Editing a minibinder against a putative aldolase

The target is a putative 4-hydroxy-4-methyl-2-oxoglutarate aldolase from Actinomycetota.

Target sequence: MDRLGVLDSRIQAVWPGARVAGPALTIWTRAGDNLLIHQALTVVRPGDVIVVNGEGDESRALIGELIGGRAKARGCAGFVIDGAIRDAEGLGELGMPVFARAVTPAGPYKNGPGRMHETIAVGGVAVAPGDILIGDADGVVMVPQARAAEIADAAEAVLRKEDGMRAEIERGA

Starting binder sequence: SKLFNKVLKELEVRAEIAKGLPKPAFIVVLMYVVGKYMKKLEKDPEAKKQVFQAVKDIVNKYHN

Predicted starting complex, target first:
Amino acid sequence: MDRLGVLDSRIQAVWPGARVAGPALTIWTRAGDNLLIHQALTVVRPGDVIVVNGEGDESRALIGELIGGRAKARGCAGFVIDGAIRDAEGLGELGMPVFARAVTPAGPYKNGPGRMHETIAVGGVAVAPGDILIGDADGVVMVPQARAAEIADAAEAVLRKEDGMRAEIERGA
Amino acid sequence: SKLFNKVLKELEVRAEIAKGLPKPAFIVVLMYVVGKYMKKLEKDPEAKKQVFQAVKDIVNKYHN
Repeated sequence: MDRLGVLDSRIQAVWPGARVAGPALTIWTRAGDNLLIHQALTVVRPGDVIVVNGEGDESRALIGELIGGRAKARGCAGFVIDGAIRDAEGLGELGMPVFARAVTPAGPYKNGPGRMHETIAVGGVAVAPGDILIGDADGVVMVPQARAAEIADAAEAVLRKEDGMRAEIERGA
Repeated sequence: SKLFNKVLKELEVRAEIAKGLPKPAFIVVLMYVVGKYMKKLEKDPEAKKQVFQAVKDIVNKYHN
């Protein structure tokens, strides 16, 4: 499936075993700032993946254990951050999946500017609100929401082909 | 088979994580898992057959 968007390989799970799948709630924030992430916590819905263009800044953590805990309380499925985070062990203890470019102890500014609910670039991939993020030990891929039905139809056609092959083998045996 | 069991375990974990997604997106998540193992599955037709059957069974379980 050549239509999957693979995010930059530096965006990886911050704790072992983190896995995520869900629709994007998109945020852009200036480097090292988390004002809009705090705002997103007031509107995040269960199952959402908070996806952040933090301008690739690795010098200041945009989230840590406190934001992770608040997101978990709201049913957030996880974070995908083109930027840095902190408290990787604490996030793992919470069971909050986080995929990020870097881990650093330094804290963020909280001044803005930023935007929410717009198409953003994350790991070199354009992610629109509602696009599906899938993350695991190998990194993160994005499936466009508009393409999900087409990809599912193609997969079902392959599954029907395998059905025909199995039935043919059973008759010919 | 060791290959089928490995893929099945991953499919089951992913299905539970993705169970709230609409059926098309749910299927895409499962096929992402299958895709990771496709080169090995092409070399093991019995495991491949079992994996595709498992995908169908899982889809029916969660999106019946």

All structures and binding outcomes here are computed predictions, and none comes from an experiment.

1. Problem: Binder Leu21, in a loop, rests on target Gly22. Which way does predicted affinity move with Leu21 to Ala? Solution: Downward, so the starting design stays. Alanine only grazes target Pro23 and Gly47, and is probably too short to cover this patch.

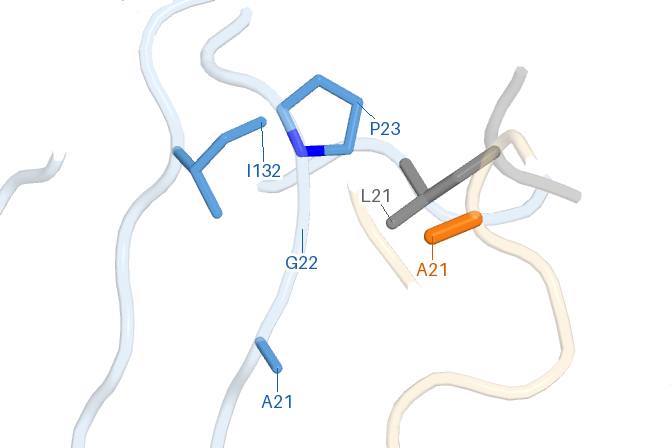
Leu21 to Ala near target Gly22 and Pro23, with the old side chain gray, the new one orange and target residues blue. Here and below, any dashes link polar atoms that lie close in one sampled model; some don't hold up in repeat predictions, and the text doesn't count them.

2. Problem: Pro24, in the binder's second helix, lies against target Ala148 and Ala149. What would you anticipate from Pro24 to Leu? Solution: A large decline in predicted binding. The variant has no reliable placement on the target. Compact, rigid proline may suit a close approach that leaves no room for leucine.

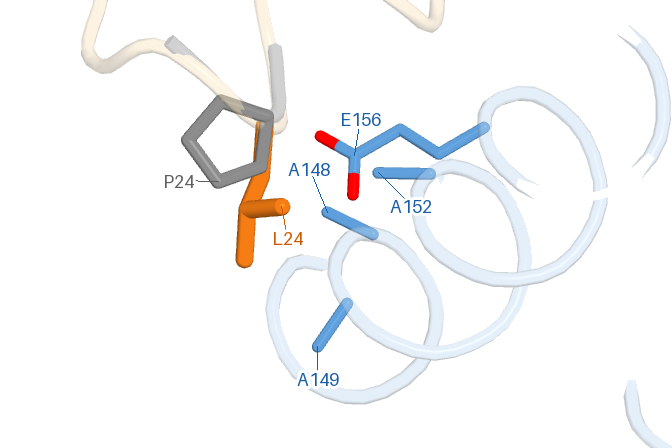
Pro24 to Leu near target Ala148 and Ala149.

3. Problem: Could Leu21 to Asp, at the binder's loop contact with target Gly22, boost binding? Solution: No, predicted binding falls, and the complex is too uncertain to show contacts. A short, charged side chain likely sheds water at a cost this nonpolar patch cannot repay.

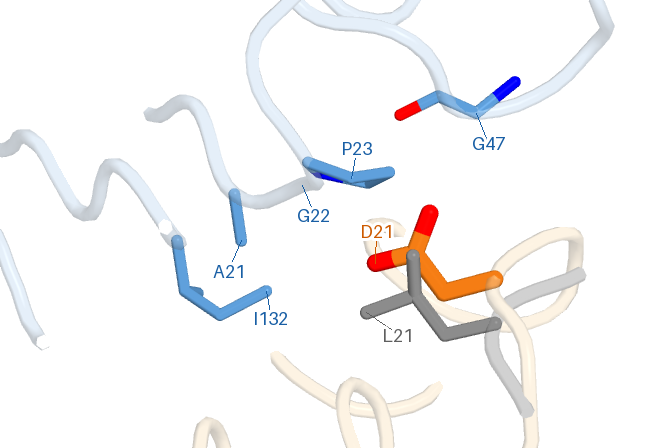
Leu21 to Asp near target Ala21, Gly22 and Ile132.

4. Problem: Ala18, in the binder's first helix, just brushes target Ala21. Does Ala18 to Trp improve binding? Solution: No, it is predicted to bind worse. No dependable arrangement emerges, so crowding by the large ring is only a guess.

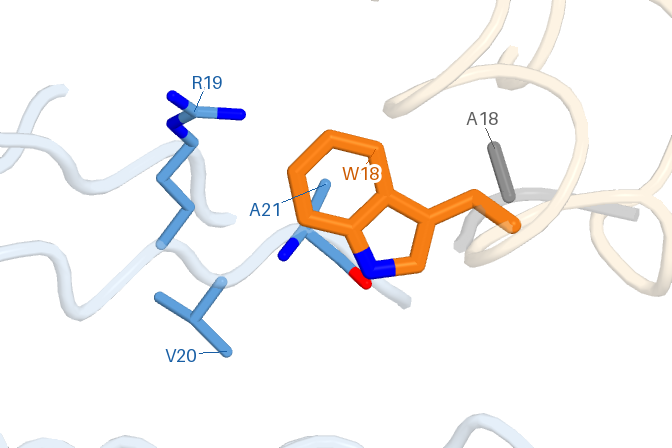
Ala18 to Trp near target Arg19, Val20 and Ala21.

5. Problem: Ala25, in the binder's second helix, sits against target Ile132. True or false: the Ala25 to Lys variant and the best design so far bind about equally? Solution: False; the variant is predicted to bind far worse. Its position on the target is unresolved, but a long, charged side chain plausibly fits badly where a methyl group meets a hydrophobic strand.

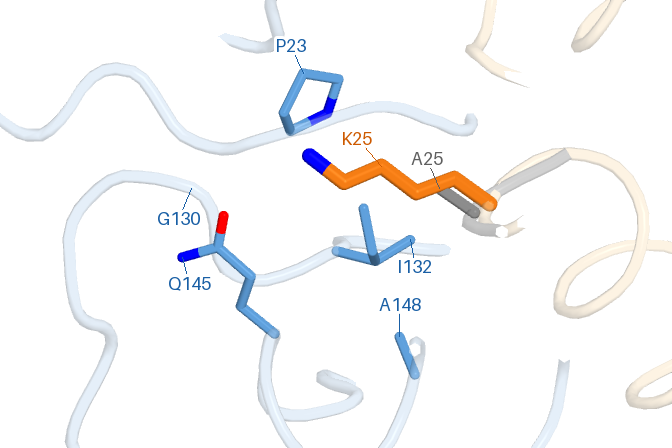
Ala25 to Lys near target Pro23, Ile132 and Ala148.

6. Problem: Ile27, in the binder's second helix, touches Ala152 and Glu156 on a target helix. Would I regret ordering Ile27 to Ala? Solution: Probably; predicted binding gets worse. Alanine keeps Ala152 but loses Glu156, and a new contact between binder Met31 and target Ile151 does not compensate. Reach along this helix seems to matter.

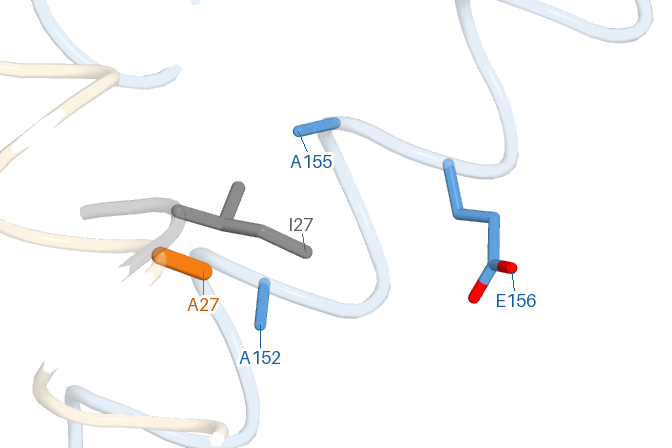
Ile27 to Ala near target Ala152 and Glu156.

7. Problem: Where does predicted affinity go with Leu21 to Met, in the binder loop over target Gly22? Solution: Upward, and this variant becomes the best design so far. Methionine touches target Ala21, Gly22 and Ile132, while binder Val29 also meets target Ala21. A longer, flexible, nonpolar chain probably covers the strands in a way alanine and aspartate cannot.

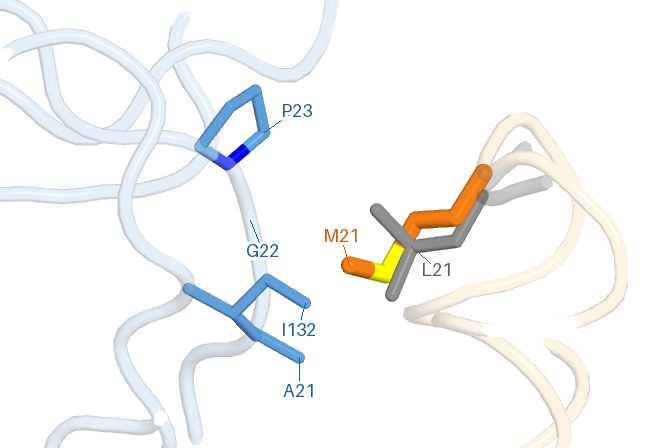
Leu21 to Met near target Ala21, Gly22 and Ile132.

8. Problem: Val28, in the binder's second helix, nestles among target Val143, Ala148 and Ile151. What would you expect from Val28 to Leu? Solution: A steep drop in predicted binding. Leucine gains target Ile132 and Ile134 but loses Ala148, and binder Arg14 forms hydrogen bonds to the target backbone. Despite these additions, the extra bulk may disturb how the helix sits.

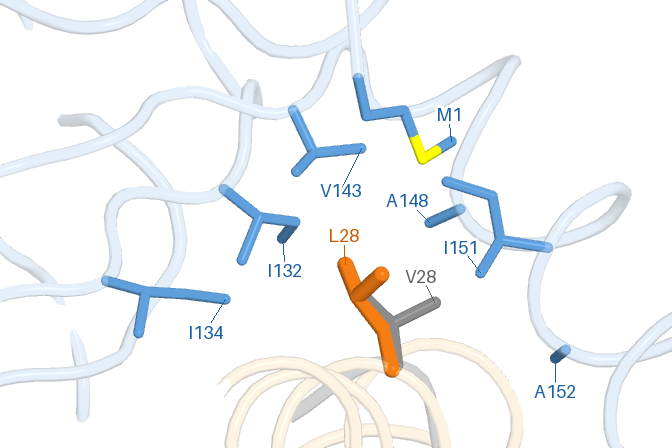
Val28 to Leu near target Ile132, Ile134, Val143, Ala148 and Ile151.

9. Problem: Val59, in the binder's third helix, has no consistent contact with the target. Could Val59 to Ile strengthen binding? Solution: Yes, predicted binding improves, and the edit is kept alongside Met21. Isoleucine only skims target Leu159. Its added carbon may help fill the interface edge, though so light a touch explains little.

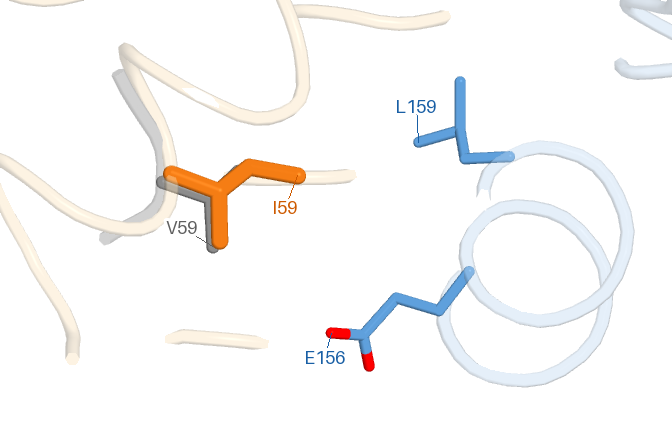
Val59 to Ile near target Glu156 and Leu159.

10. Problem: Tyr32, in the binder's second helix, lies on target Leu4, Ile134 and Val141. Does Tyr32 to Phe improve binding? Solution: No, predicted binding is far worse. The ring keeps Ile134 and Val141 but loses Leu4, and binder Arg14 trades its packing against target Asp136 for hydrogen bonds to the target backbone. Only a hydroxyl is removed, suggesting that this polar tip matters near Asp136.

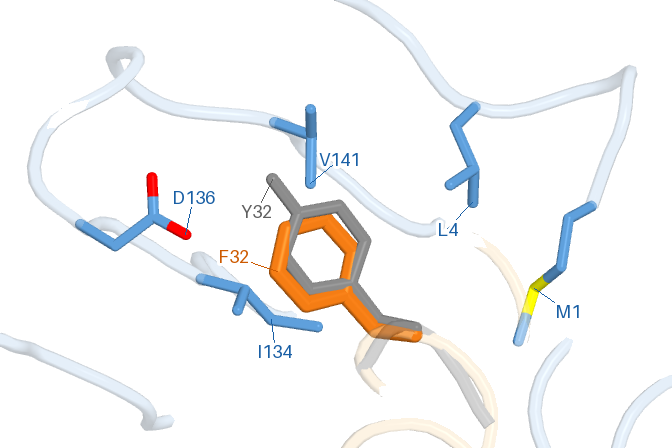
Tyr32 to Phe near target Leu4, Ile134, Asp136 and Val141.

11. Problem: Phe52, in the binder's third helix, leans on target Leu159. True or false: Phe52 to Gly leaves binding about level with the best design so far? Solution: False; the variant is predicted to bind worse. Glycine hardly reaches target Leu159 and Glu162, and gains elsewhere, including a hydrogen bond from binder Tyr32 to target Asp136, do not offset this. Losing the ring likely sacrifices nonpolar cover, and glycine may loosen the helix.

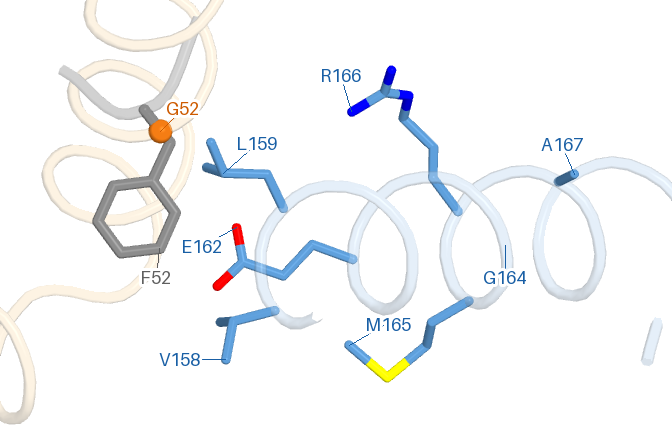
Phe52 to Gly near target Val158, Leu159 and Glu162.

12. Problem: Would I regret ordering Tyr32 to Arg, replacing the binder ring that meets target Leu4, Ile134 and Val141? Solution: Probably; predicted binding is far worse, and no trustworthy complex forms. Arginine can donate hydrogen bonds but brings charge to a hydrophobic patch. Together with the phenylalanine variant, this suggests a need for both ring and hydroxyl.

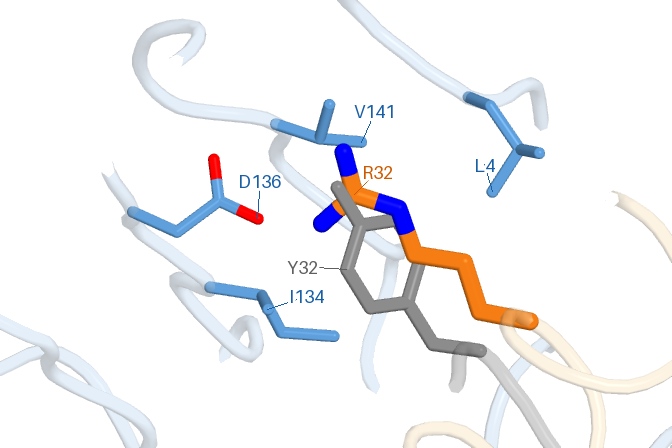
Tyr32 to Arg near target Leu4, Ile134, Asp136 and Val141.

13. Problem: Which way does predicted affinity move with Phe52 to Ile, at the binder's contact with target Leu159? Solution: Downward. Isoleucine touches target Leu159 and Glu162, while binder Pro24 loses target Ala149. The local contacts do not explain the decline, though a broad, flat ring may fit better than a branched chain.

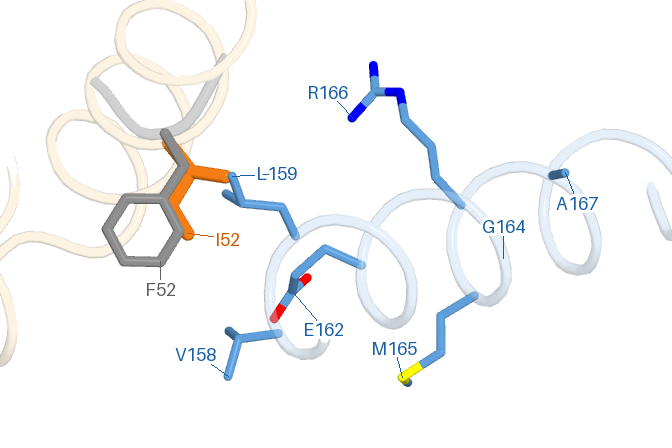
Phe52 to Ile near target Val158, Leu159 and Glu162.

14. Problem: Lys56, in the binder's third helix, lies along target Leu159. What would you anticipate from Lys56 to Trp? Solution: Essentially no change in predicted binding, so lysine stays. Tryptophan spreads across target Glu156, Leu159 and Arg160. That wider coverage may merely balance the loss of a positive charge near acidic target residues.

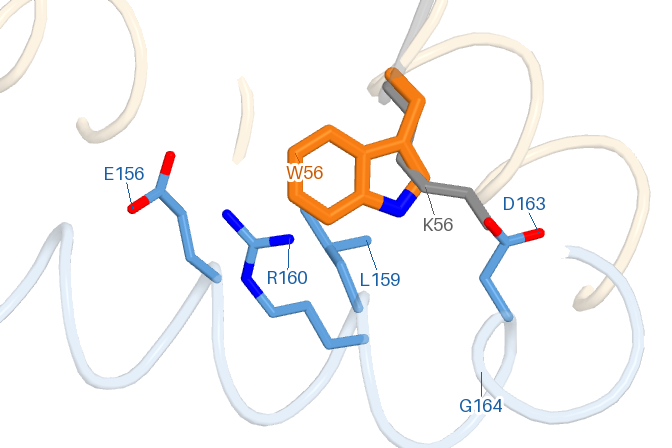
Lys56 to Trp near target Glu156, Leu159, Arg160 and Asp163.

15. Problem: Arg14, in the binder's first helix, forms a salt bridge with target Asp136 but also presses against the like-charged target Arg19. Could Arg14 to Phe boost binding? Solution: Yes, predicted binding rises, and Phe14 joins Met21 and Ile59 in the best design so far. The ring lies against target Arg19, Ala21 and Ile134, and binder Tyr32 now hydrogen-bonds to Asp136. Relief from repulsion and added nonpolar packing probably outweigh the lost salt bridge.

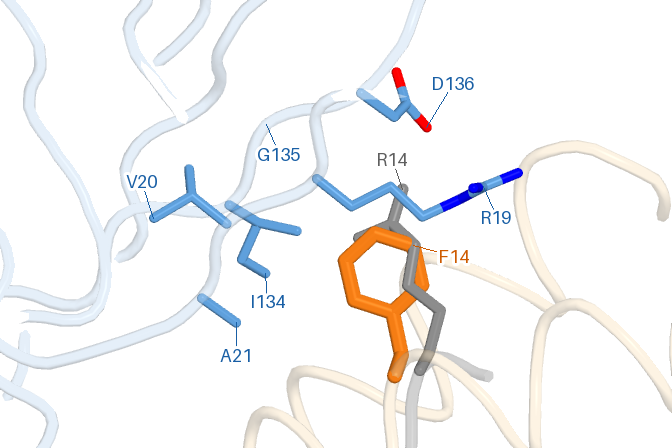
Arg14 to Phe near target Arg19, Ala21, Ile134 and Asp136.

16. Problem: Glu10, in the binder's first helix, makes a salt bridge with target Arg19. Does Glu10 to Gln improve binding? Solution: No, the prediction is roughly neutral, and glutamate stays. Glutamine hydrogen-bonds to Arg19, which apparently serves as well as the charge pair.

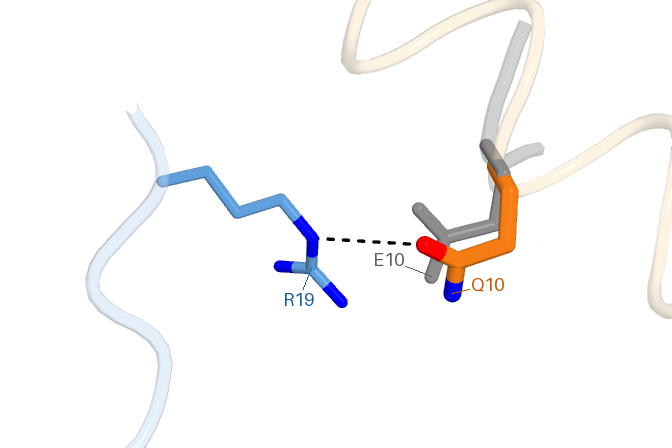
Glu10 to Gln near target Arg19.

17. Problem: Binder Ile27 rests on target Ala152 and Glu156. True or false: the Ile27 to Arg variant and the best design so far bind about equally? Solution: True in the prediction, and isoleucine stays. Arginine keeps Ala152 and forms salt bridges with target Asp153 and Glu156. Elsewhere, binder Met31, Val34 and Met38 gain contacts while Val28 and Phe52 lose some, so the changes may cancel. Unlike alanine, both isoleucine and arginine reach Glu156.

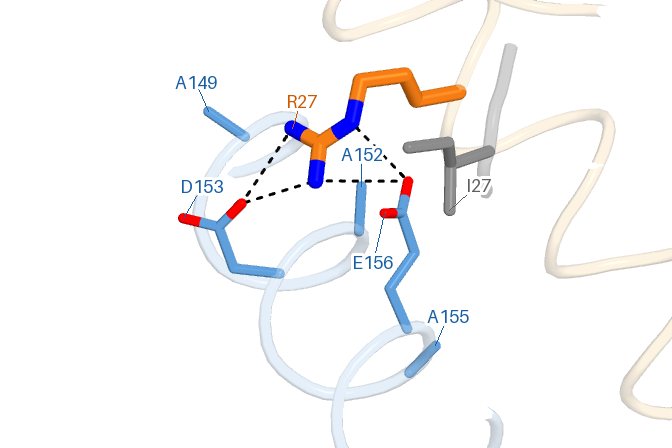
Ile27 to Arg near target Ala152, Asp153 and Glu156.

18. Problem: Would I regret ordering Glu10 to Asn, which shortens and neutralizes the binder's salt-bridge partner for target Arg19? Solution: Not really; predicted binding is about unchanged, and the edit is not carried forward. Asparagine also hydrogen-bonds to Arg19, suggesting that a polar partner suffices.

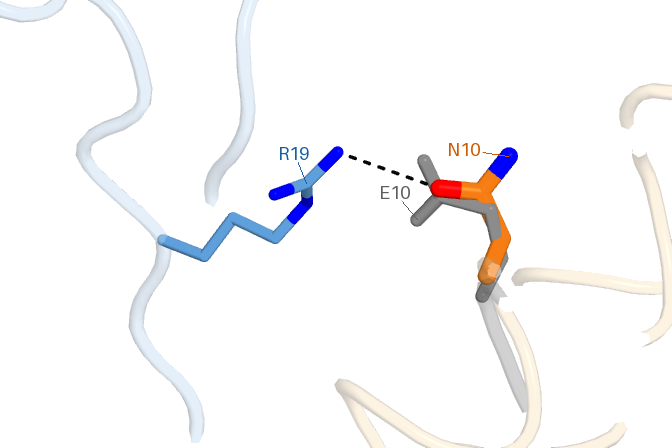
Glu10 to Asn near target Arg19.

19. Problem: Binder Val28 sits among target Val143, Ala148 and Ile151. Where does predicted affinity go with Val28 to Trp? Solution: Sharply downward. Tryptophan keeps Val143 and Ile151 and reaches target Leu4, but loses Ala148, as leucine does. Both larger residues seem to overfill a site suited to valine.

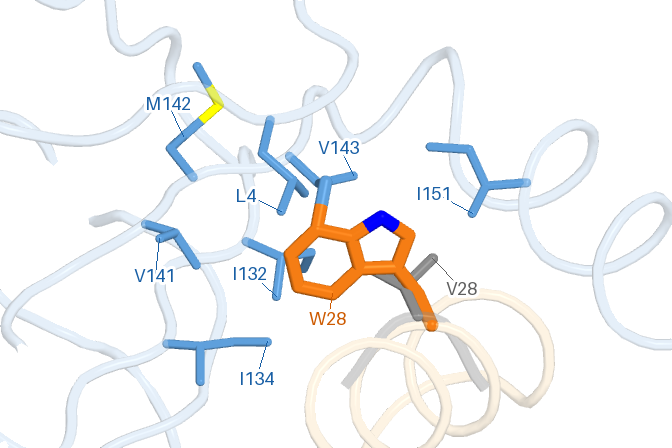
Val28 to Trp near target Leu4, Val143 and Ile151.

The best design overall is variant 15, which carries Arg14 to Phe, Leu21 to Met and Val59 to Ile. It is predicted to bind far better than the starting design, with a confidently modelled interface.

Final binder sequence: SKLFNKVLKELEVFAEIAKGMPKPAFIVVLMYVVGKYMKKLEKDPEAKKQVFQAVKDIINKYHN

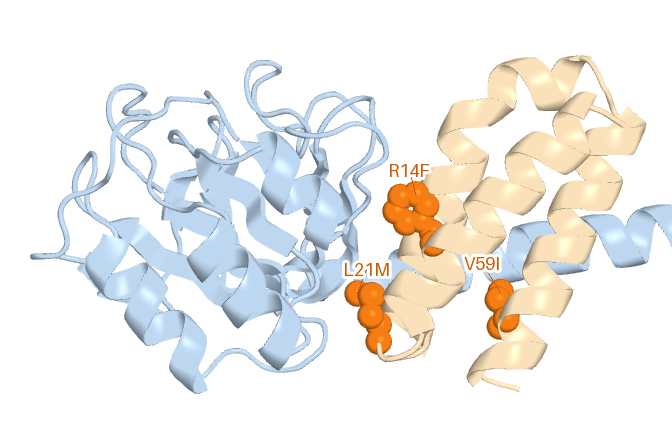
The final complex, with the target pale blue, the binder pale orange and the side chains that differ from the start as orange spheres.

What does this target want from a binder? The predictions favor a close-fitting second helix against target Ile132, Ile134, Val141, Val143, Ala148 and Ile151. Compact residues suit binder positions 24, 25 and 28, namely proline, alanine and valine. Position 32 favors tyrosine, with its ring on the hydrophobic strands and its hydroxyl available to target Asp136.

Around that core, the predictions favor nonpolar cover: binder Phe14 beside target Arg19, Met21 over target Gly22 and Ile132, and Phe52 and Ile59 by target Leu159. Binder position 27 appears to need reach, from either isoleucine or arginine. Position 10 accepts glutamate, glutamine or asparagine, and position 56 accepts lysine or tryptophan.

The predictions argue against added bulk at binder positions 18, 24, 25 and 28, the charged replacements tried at 21, 25 and 32, loss of the Tyr32 hydroxyl, and smaller side chains at 21, 27 and 52. Extra contacts alone do not ensure better predicted binding.